# Shaping a minibinder's interface with a DUF6455 protein

The target is a DUF6455 domain-containing protein from the Paracoccaceae, and the sequence used here may be just one domain of it. Its binding site is mostly helical, with aromatic and aliphatic side chains interspersed among charged ones.

Target sequence: MFDRIKTLLERWHEIREVEALSDRDISDLGLTRDQLAHFVRMPRDVEDRVAHMAAVFGLSADEVKASHAQWVELLEVCGGCTDREACAHQLAKGSEAHPADCDFCRNRAAFEALALPA

Starting binder, a 93-residue helical minibinder: MEKEIDKLIKESYDAKENGKGTKKGVKKEAELAEKILEKAAELKPGFNTKVLKRIAKNIKEIVKEIDDDPEVFDEAQHRLSIILIIVDYILSQ

Predicted complex (target, then binder):
Amino acid sequence: MFDRIKTLLERWHEIREVEALSDRDISDLGLTRDQLAHFVRMPRDVEDRVAHMAAVFGLSADEVKASHAQWVELLEVCGGCTDREACAHQLAKGSEAHPADCDFCRNRAAFEALALPA
Amino acid sequence: MEKEIDKLIKESYDAKENGKGTKKGVKKEAELAEKILEKAAELKPGFNTKVLKRIAKNIKEIVKEIDDDPEVFDEAQHRLSIILIIVDYILSQ
């Protein structure tokens, strides 16, 4: 498994310029190097984690993705989160997870705001 | 126009979920990523998509050489998701 992942990464080295792009290439994307690095380093599970936590607050995937700015902010906050163990514990509860038990979640206020009517 | 790109973005998320860890999922997401980047460039003229389109094409070509390796396909799908997150950011500006 590691050898196959390593082979993919080696092939991607020639096309993996997202991380090694020149300052001009990054500026052409409309990003700073720090912003690009932030996106590239996001955990594989960040999208699933945001969607699953949003469901704890009664939100659908469509509701959390309705605004591009909101969706990116949720991902950025969750991607930098250090409370992964507490989050995983709540998500393991499935339908028994409750917002009142999610004080650790830095996205809690955003989810609560999205869950309010209009 | 923005409704059209949102539909393509949703299709890409569905393709990832329905084809998680599969070559078929990777190829569909890569094709959608190219379409999404073209639409994003129309909506944001200062957004140069050339590098991201090349990355999506190269992912598609790389997975053709791989018979069945779900971990590699998962990594490819993650890279394609990063492209979509960048698009979401650009569209939010």
């Amino acid at each position: 498994m590691f050898d196959r992942i390593k082979t993919l990464l080696e092939r991607w080295h020639e096309i993996r310029e997202v991380e090694a792009l020149s300052d001009r290439d990054i500026s052409d994307l409309g990003l700073t190097r720090d912003q690009l690095a932030h996106f590239v380093r996001m955990p594989r599970d960040v999208e699933d984690r945001v969607a699953h936590m949003a469901a704890v607050f009664g939100l659908s995937a469509d509701e959390v993705k309705a605004s591009h700015a909101q969706w990116v902010e949720l991902l950025e906050v969750c991607g930098g989160c250090t409370d992964r163990e507490a989050c995983a514990h709540q998500l393991a509860k499935g339908s028994e997870a409750h917002p009142a038990d999610c004080d650790f979640c830095r996205n809690r206020a955003a989810f609560e705001a999205l869950a309010l009517p209009a | 126009m923005e409704k059209e790109i949102d539909k393509l973005i949703k299709e890409s998320y569905d393709a990832k979920e329905n084809g998680k860890g599969t070559k078929k999922g990777v190829k569909k997401e890569a094709e959608l990523a190219e379409k999404i980047l073209e639409k994003a460039a129309e909506l944001k003229p200062g957004f140069n998509t050339k590098v991201l389109k090349r990355i999506a094409k190269n992912i598609k070509e790389i997975v053709k050489e791989i018979d069945d390796d779900p971990e590699v396909f998962d990594e490819a799908q993650h890279r394609l998701s990063i492209i979509l997150i960048i698009v979401d950011y650009i569209l939010s500006q």

All structures here are computed, as is every verdict on whether a mutation helps, harms or preserves binding; nothing is measured.

At the start, the binder's helix 4 lays Ile82, Ile85, Ile86 and Tyr89 around target Phe39. Helix 3 runs past target Trp12, Leu21 and Leu29, while helix 1 makes mostly polar contacts. Each round alters the current lead, the best design so far, and is judged against it.

## Helix 4 and the edges of the site

Round 1 puts glutamine in place of Asp88, a helix 4 residue that hydrogen-bonds to target His68 and rests against target Trp71. The predicted effect on binding is positive, and this variant becomes the current lead. Gln88 keeps the hydrogen bond and now lies against the histidine, while binder Tyr13 settles against Trp71. The longer, neutral side chain probably fits His68 better.

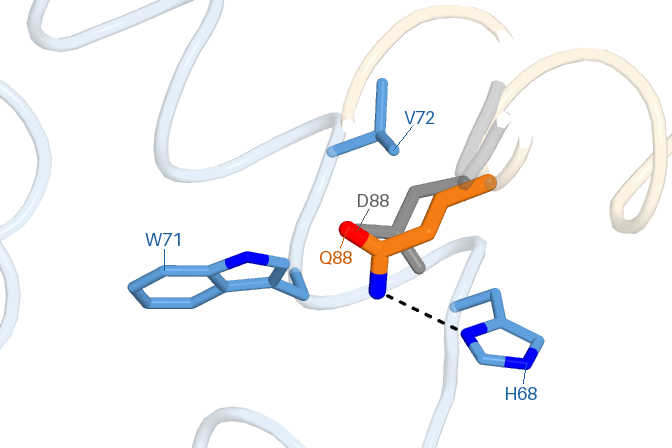
Glutamine (orange) in place of Asp88 (gray), with target His68, Trp71 and Val72 (blue). Dashes in these pictures mark polar contacts in a single prediction; some don't hold up in repeat predictions, and the text doesn't count them.

Round 2 puts aspartate in place of Asn48 and threonine in place of Glu61. Asn48, in a loop, touches target Asp28 and shares a backbone hydrogen bond with it; Glu61 has no lasting target contact. The pair is predicted to be binding-neutral and is not kept. Binder Asp48 brings a like charge near Asp28, but the backbone bond survives, which may explain the tolerance. Thr61 stays off the interface.

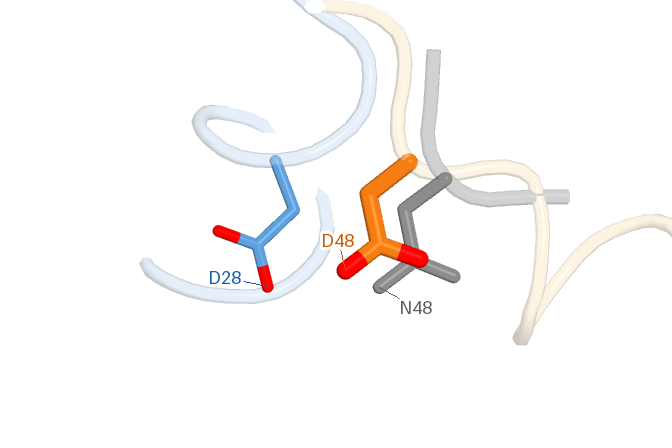
Aspartate in place of Asn48, beside target Asp28.

Round 3 tries tyrosine in place of Asp6, which hydrogen-bonds to target His68, and leucine in place of Ile82, which sits against target Phe39 and Val40. Modelled binding is severely impaired, so the lead stands. Tyr6 touches His68 without the hydrogen bond, Leu82 keeps Val40 but loses Phe39, and binder Val51 leaves target Leu21. Either the missing bond or leucine's different branching could be responsible.

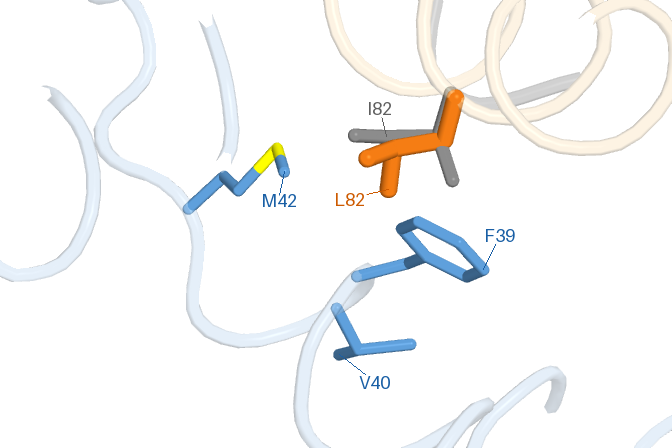
Leucine in place of Ile82, with target Phe39, Val40 and Met42.

## The binder's loops and helix 2

Round 4 places two mutations in loops: arginine in place of Lys20, which forms a salt bridge with target Asp48, and proline in place of Asp67, which has no stable target contact. In our computational screen, the pair is predicted to strengthen binding, and both join the lead. Arg20 keeps the bridge, and Pro67 stays clear of the target. Arginine may pair better with the carboxylate, or proline may stiffen its loop; the round cannot separate them.

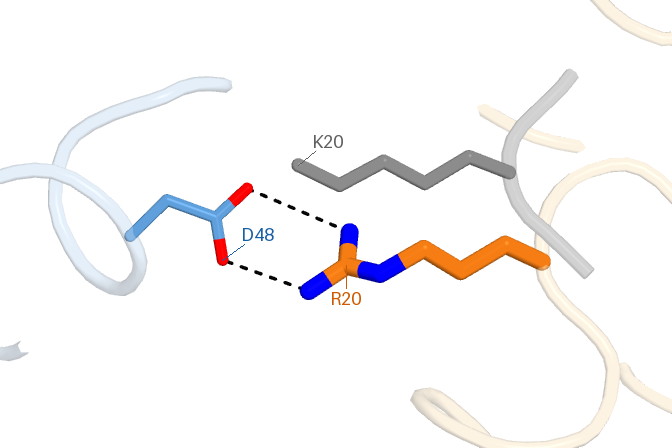
Arginine in place of Lys20, with target Asp48.

Round 5 puts serine in place of Met1 at the amino terminus and tyrosine in place of Glu29 in helix 2. Neither original residue holds a target contact. The computed effect on binding is positive, and both are carried forward. The new residues also lie off the interface. Elsewhere, binder Arg79 gains a hydrogen bond to the backbone of target Ile15, and binder Tyr13 lets go of target Trp71. These shifts do not clearly explain the gain.

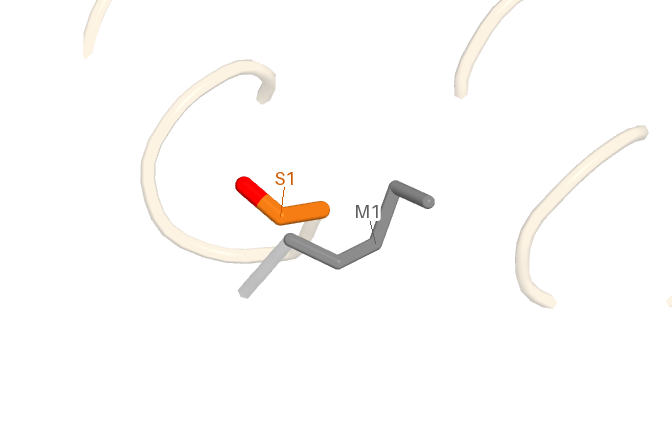
Serine in place of Met1, with no target residue near enough to draw.

## Helices 3 and 4 along the target surface

Round 6 tries proline in place of Leu52, which meets target Leu29 from helix 3. The mutation is binding-neutral in the model, and the lead is unchanged. Pro52 still touches Leu29. Binder Ile55 loses target Glu17 and Val18, while binder Ile85 and Ile90 reach target Glu47 and Gly30, respectively. Proline usually strains a helix, but here the interface appears to adjust.

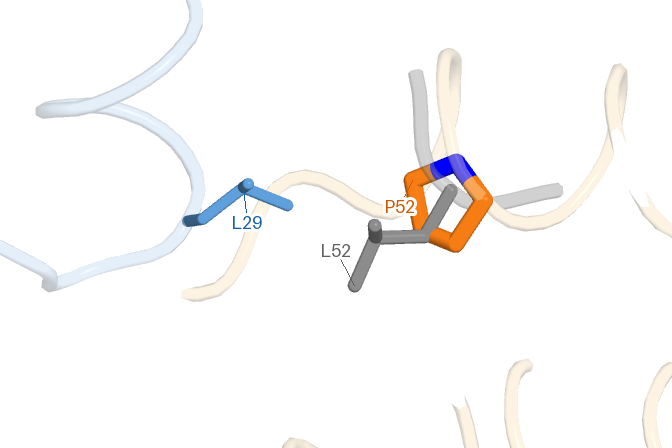
Proline in place of Leu52, beside target Leu29.

Round 7 puts valine in place of Ile62, which touches target Trp12, and isoleucine in place of Arg79, which bonds to the target's Ile15 backbone and lies against its like-charged Arg16. Predicted binding is preserved, and neither is adopted. Val62 shifts to target Arg11, Glu14 and Ile15, while Ile79 meets target Ile15 and Val18. New nonpolar contact and less repulsion may offset the lost hydrogen bond and reduced contact with Trp12.

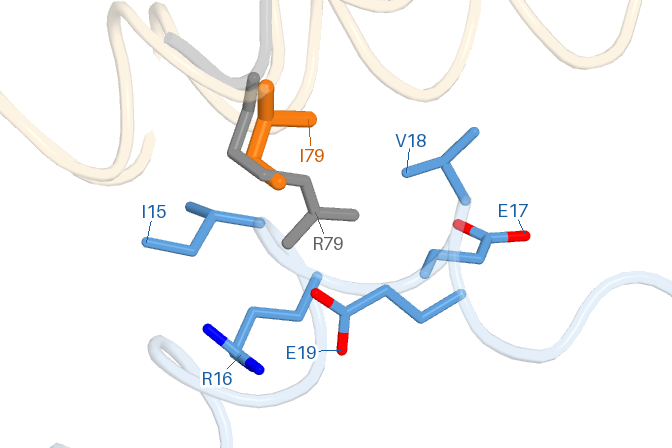
Isoleucine in place of Arg79, with target Ile15, Arg16 and Val18.

Round 8 sets phenylalanine in place of Glu75 and arginine in place of Leu91, both in helix 4. Glu75 touches target Trp12 and forms a salt bridge with target Arg44; Leu91 leans on target His68. The pair is predicted to weaken binding and is dropped. Phe75 touches Arg44 without a bridge, and Arg91 stays against His68, which loses its hydrogen bond to binder Asp6. Disturbed polar contacts at either spot could account for the loss.

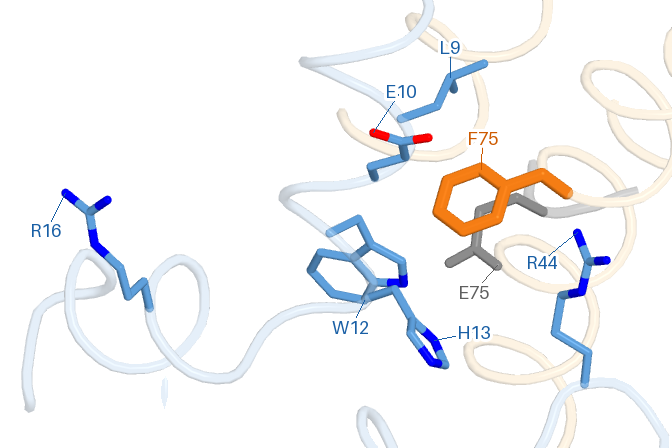
Phenylalanine in place of Glu75, with target Trp12, Arg16 and Arg44.

Round 9 tests arginine in place of Ile90, which only grazes the target loop of Leu29, Gly30 and Leu31. The predicted effect on binding is neutral, so Ile90 stays. Arg90 lies along Leu29 and Gly30 and hydrogen-bonds to the Leu29 backbone, while binder Arg79 loses its bond to target Ile15. The gain and loss may simply cancel.

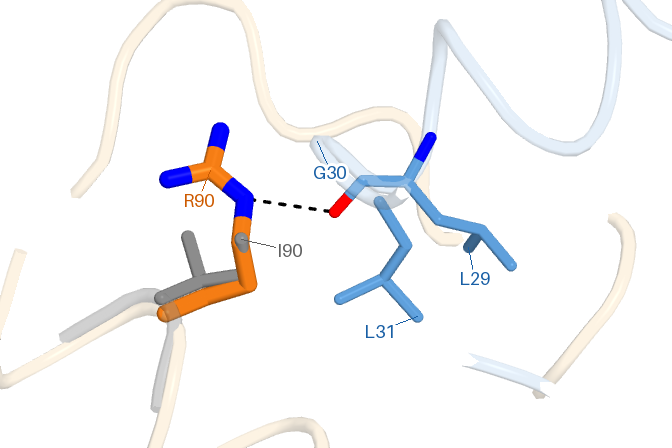
Arginine in place of Ile90, with target Leu29, Gly30 and Leu31.

Round 10 puts asparagine in place of Arg79, the residue bonded to the target's Ile15 backbone and close to its Arg16. This is computed to be binding-neutral and is not kept. Asn79 merely brushes target Trp12 and His13. Together with round 7, this suggests that arginine contributes little overall, perhaps because charge repulsion offsets its hydrogen bond.

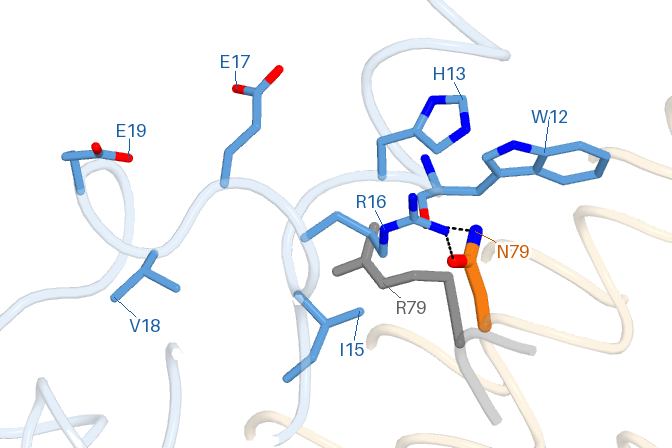
Asparagine in place of Arg79, with target Trp12, His13, Ile15 and Arg16.

Round 11 combines aspartate in place of Glu71, which holds target Arg44 by a salt bridge and a backbone hydrogen bond, with lysine in place of Ile90, at the fringe of the target's Leu29 loop. Binding is expected to be preserved, and the lead remains. Asp71 retains both interactions, so a shorter acid seems sufficient, and Lys90 hardly reaches the loop. Binder Arg79 gains a bridge to target Glu19, while contacts with target Leu21 and Trp12 thin out.

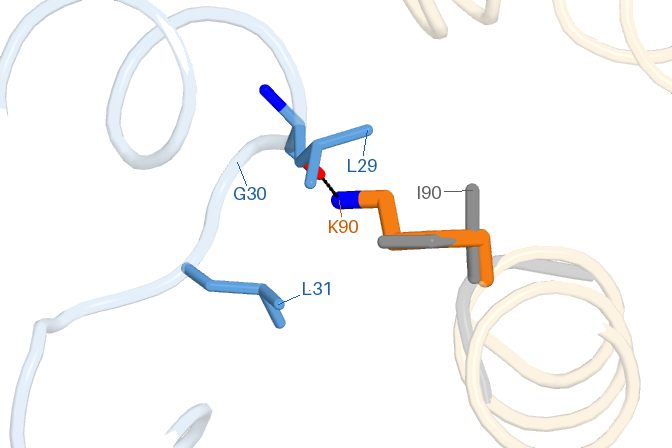
Lysine in place of Ile90, with target Leu29, Gly30 and Leu31.

Round 12 puts aspartate in place of Tyr13, which rests on target Lys65 from helix 1, and glycine in place of Glu75, the partner of target Trp12 and Arg44. Our screen predicts unchanged binding, and neither is retained. Asp13 bridges to Lys65 but sits near like-charged target Glu47; Gly75 scarcely meets Arg44. The new bridge may replace the old, or Glu75 may be dispensable.

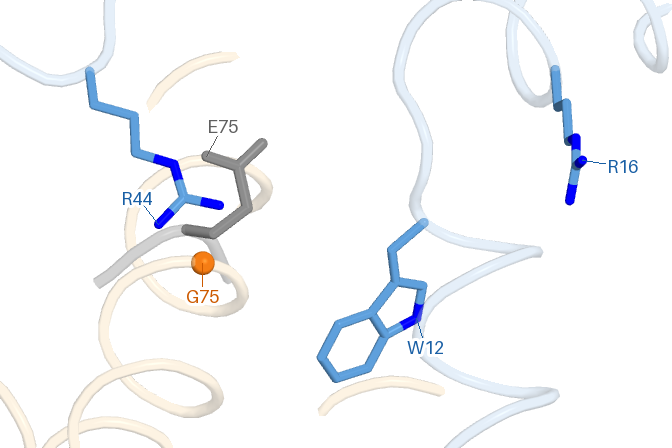
Glycine in place of Glu75, with target Trp12, Arg16 and Arg44.

## Around target Phe39 and along binder helix 3

Round 13 tries phenylalanine in place of Ile85 and lysine in place of Tyr89. Ile85 contacts target Phe39, Met42 and Leu75; Tyr89 contacts target Leu31, Phe39 and Val72 and hydrogen-bonds to target Gln35. The modelled effect on binding is negative, and both are discarded. Phe85 keeps its neighbors and adds target Glu47. Lys89 keeps Phe39 and bridges to target Glu76, but gives up tyrosine's other partners. A salt bridge is plausibly a poor trade for that aromatic fit, although the bulkier Phe85 may share the blame.

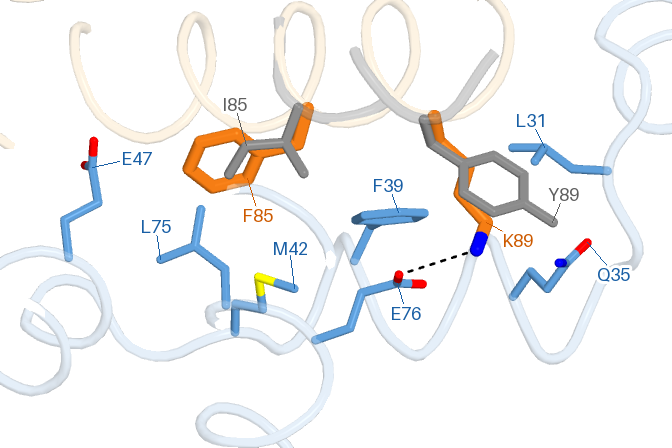
Lysine in place of Tyr89 and phenylalanine in place of Ile85, with target Leu31, Gln35, Phe39, Met42 and Glu76.

Round 14 puts phenylalanine in place of Ile55, which meets target Glu17 and Val18 from helix 3, and histidine in place of Ser92, which meets target His68 and Ala69 from helix 4. The pair is a predicted loss for binding and is set aside. Phe55 only skims Glu17, His92 keeps serine's partners, and binder Ile86 loses target Leu31. Either larger ring might shift how the binder sits, but the contacts do not settle which.

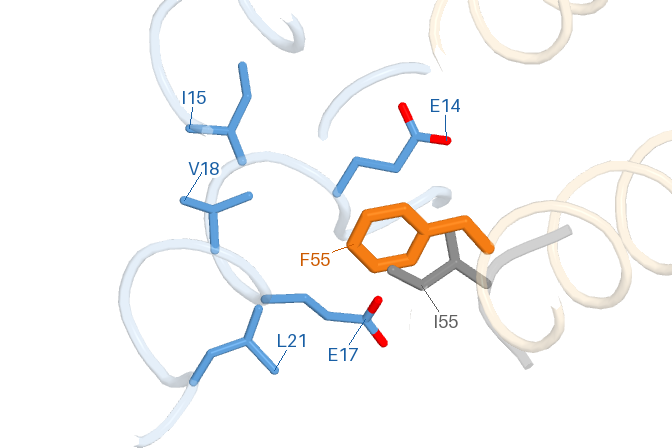
Phenylalanine in place of Ile55, with target Glu17, Val18 and Leu21.

Round 15 uses alanine in place of Lys24, off the interface in helix 2, and methionine in place of Asn58, in faint contact with target Glu17 from helix 3. Computed binding is preserved, and the lead stays. Neither new residue holds a target contact, so these positions probably have little to lose.

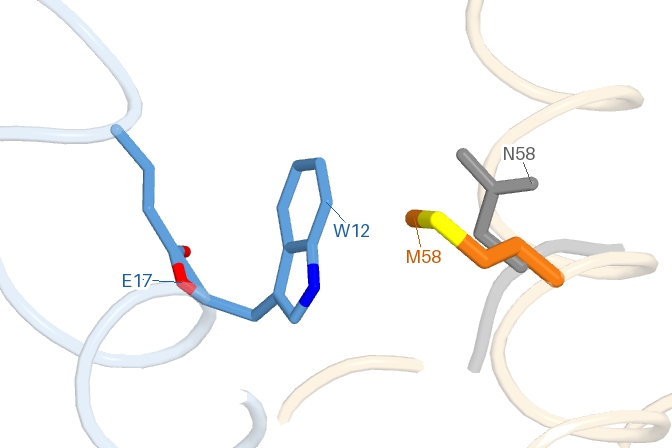
Methionine in place of Asn58, with target Trp12 and Glu17.

Round 16 puts leucine in place of Val51, which touches target Leu21 and Leu29, and aspartate in place of Glu75, which engages target Trp12 and Arg44. The pair is predicted to leave binding unchanged and is not carried forward. Leu51 keeps only Leu21, and Asp75 falls short of a salt bridge. As in round 12, that bridge appears optional, so the loss in round 8 more likely reflects phenylalanine's bulk or Arg91.

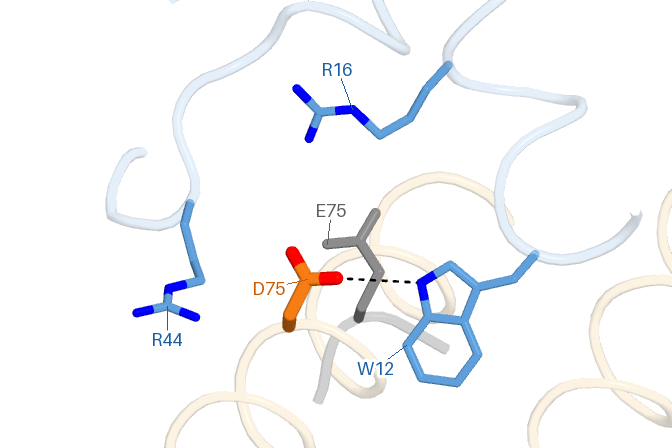
Aspartate in place of Glu75, with target Trp12, Arg16 and Arg44.

Round 17 sets leucine in place of Ala76, which sits against target Trp12, and lysine in place of Ile85, amid target Phe39, Met42 and Leu75. The predicted effect on binding is strongly negative, and the lead is retained. Leu76 holds no target contact. Lys85 keeps isoleucine's neighbors and bridges to target Glu47, while binder Glu71 loses its hold on target Arg44. Placing a charge among nonpolar groups probably costs more than the bridge repays, though leucine may also fit poorly where alanine was.

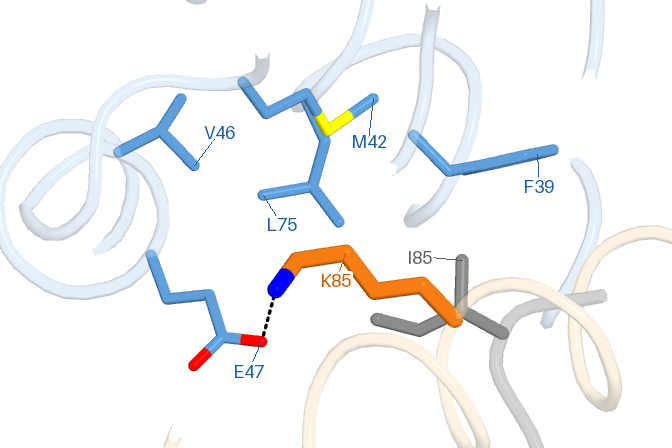
Lysine in place of Ile85, with target Phe39, Met42, Glu47 and Leu75.

Round 18 puts glutamate in place of Ile62, against target Trp12, and histidine in place of Ile90, loosely beside the target's Leu29 loop. The pair is modelled as binding-neutral and is not kept. Glu62 leaves the interface, while His90 touches target Gly30 and hydrogen-bonds to the Leu29 backbone. Those gains may balance the lost packing, which includes that of binder Phe47 against target Leu29.

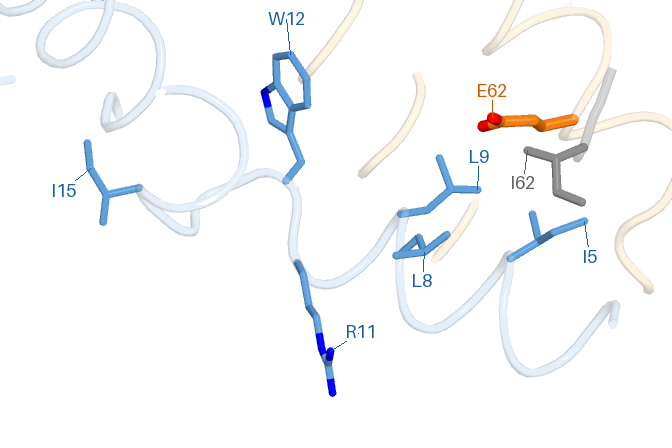
Glutamate in place of Ile62, with target Leu8, Arg11, Trp12 and Ile15.

## The whole interface

The best design overall is the lead from round 5, which carries Ser1, Arg20, Tyr29, Pro67 and Gln88. It is predicted to bind far better than the start, and its interface is modelled with confidence.

Final sequence: SEKEIDKLIKESYDAKENGRGTKKGVKKYAELAEKILEKAAELKPGFNTKVLKRIAKNIKEIVKEIPDDPEVFDEAQHRLSIILIIVQYILSQ

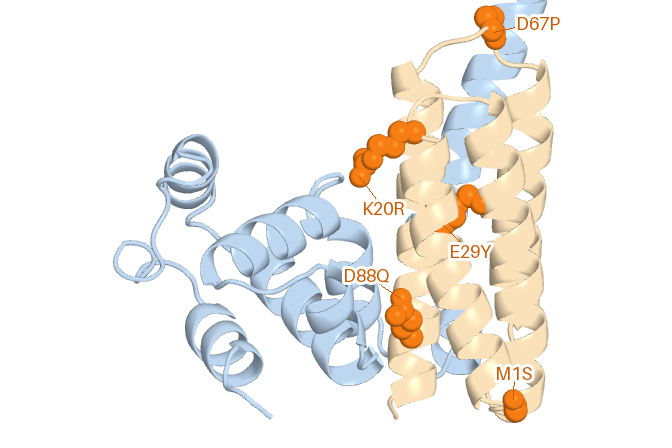
The final complex, with the target in pale blue, the binder in pale orange and side chains that differ from the start as orange spheres.

The predictions favor a nonpolar face on binder helix 4 around target Phe39: isoleucines at 82, 85 and 86, and a tyrosine at 89 that also hydrogen-bonds to target Gln35. Every variant altering 82, 85 or 89 fares worse, although each carries two mutations, and 86 is untested. Around target His68, they favor glutamine at binder position 88, the only gain traced to a single mutation, alongside the existing Asp6, Leu91 and Ser92.

At the rim, the favored design pairs binder Lys16 and Arg20 with target Glu47 and Asp48, and an acid at binder position 71 with target Arg44. Arg20 with Pro67, and Ser1 with Tyr29, earn their predicted gains only as pairs. Binder positions 62, 79 and 90 accept varied side chains without predicted benefit.

The predictions argue against putting lysine into the nonpolar face, even when it forms a salt bridge, and against assuming that leucine can stand in for Ile82. They also suggest caution with larger side chains at binder positions 6, 55, 75, 76, 91 and 92, each of which appears in a losing pair.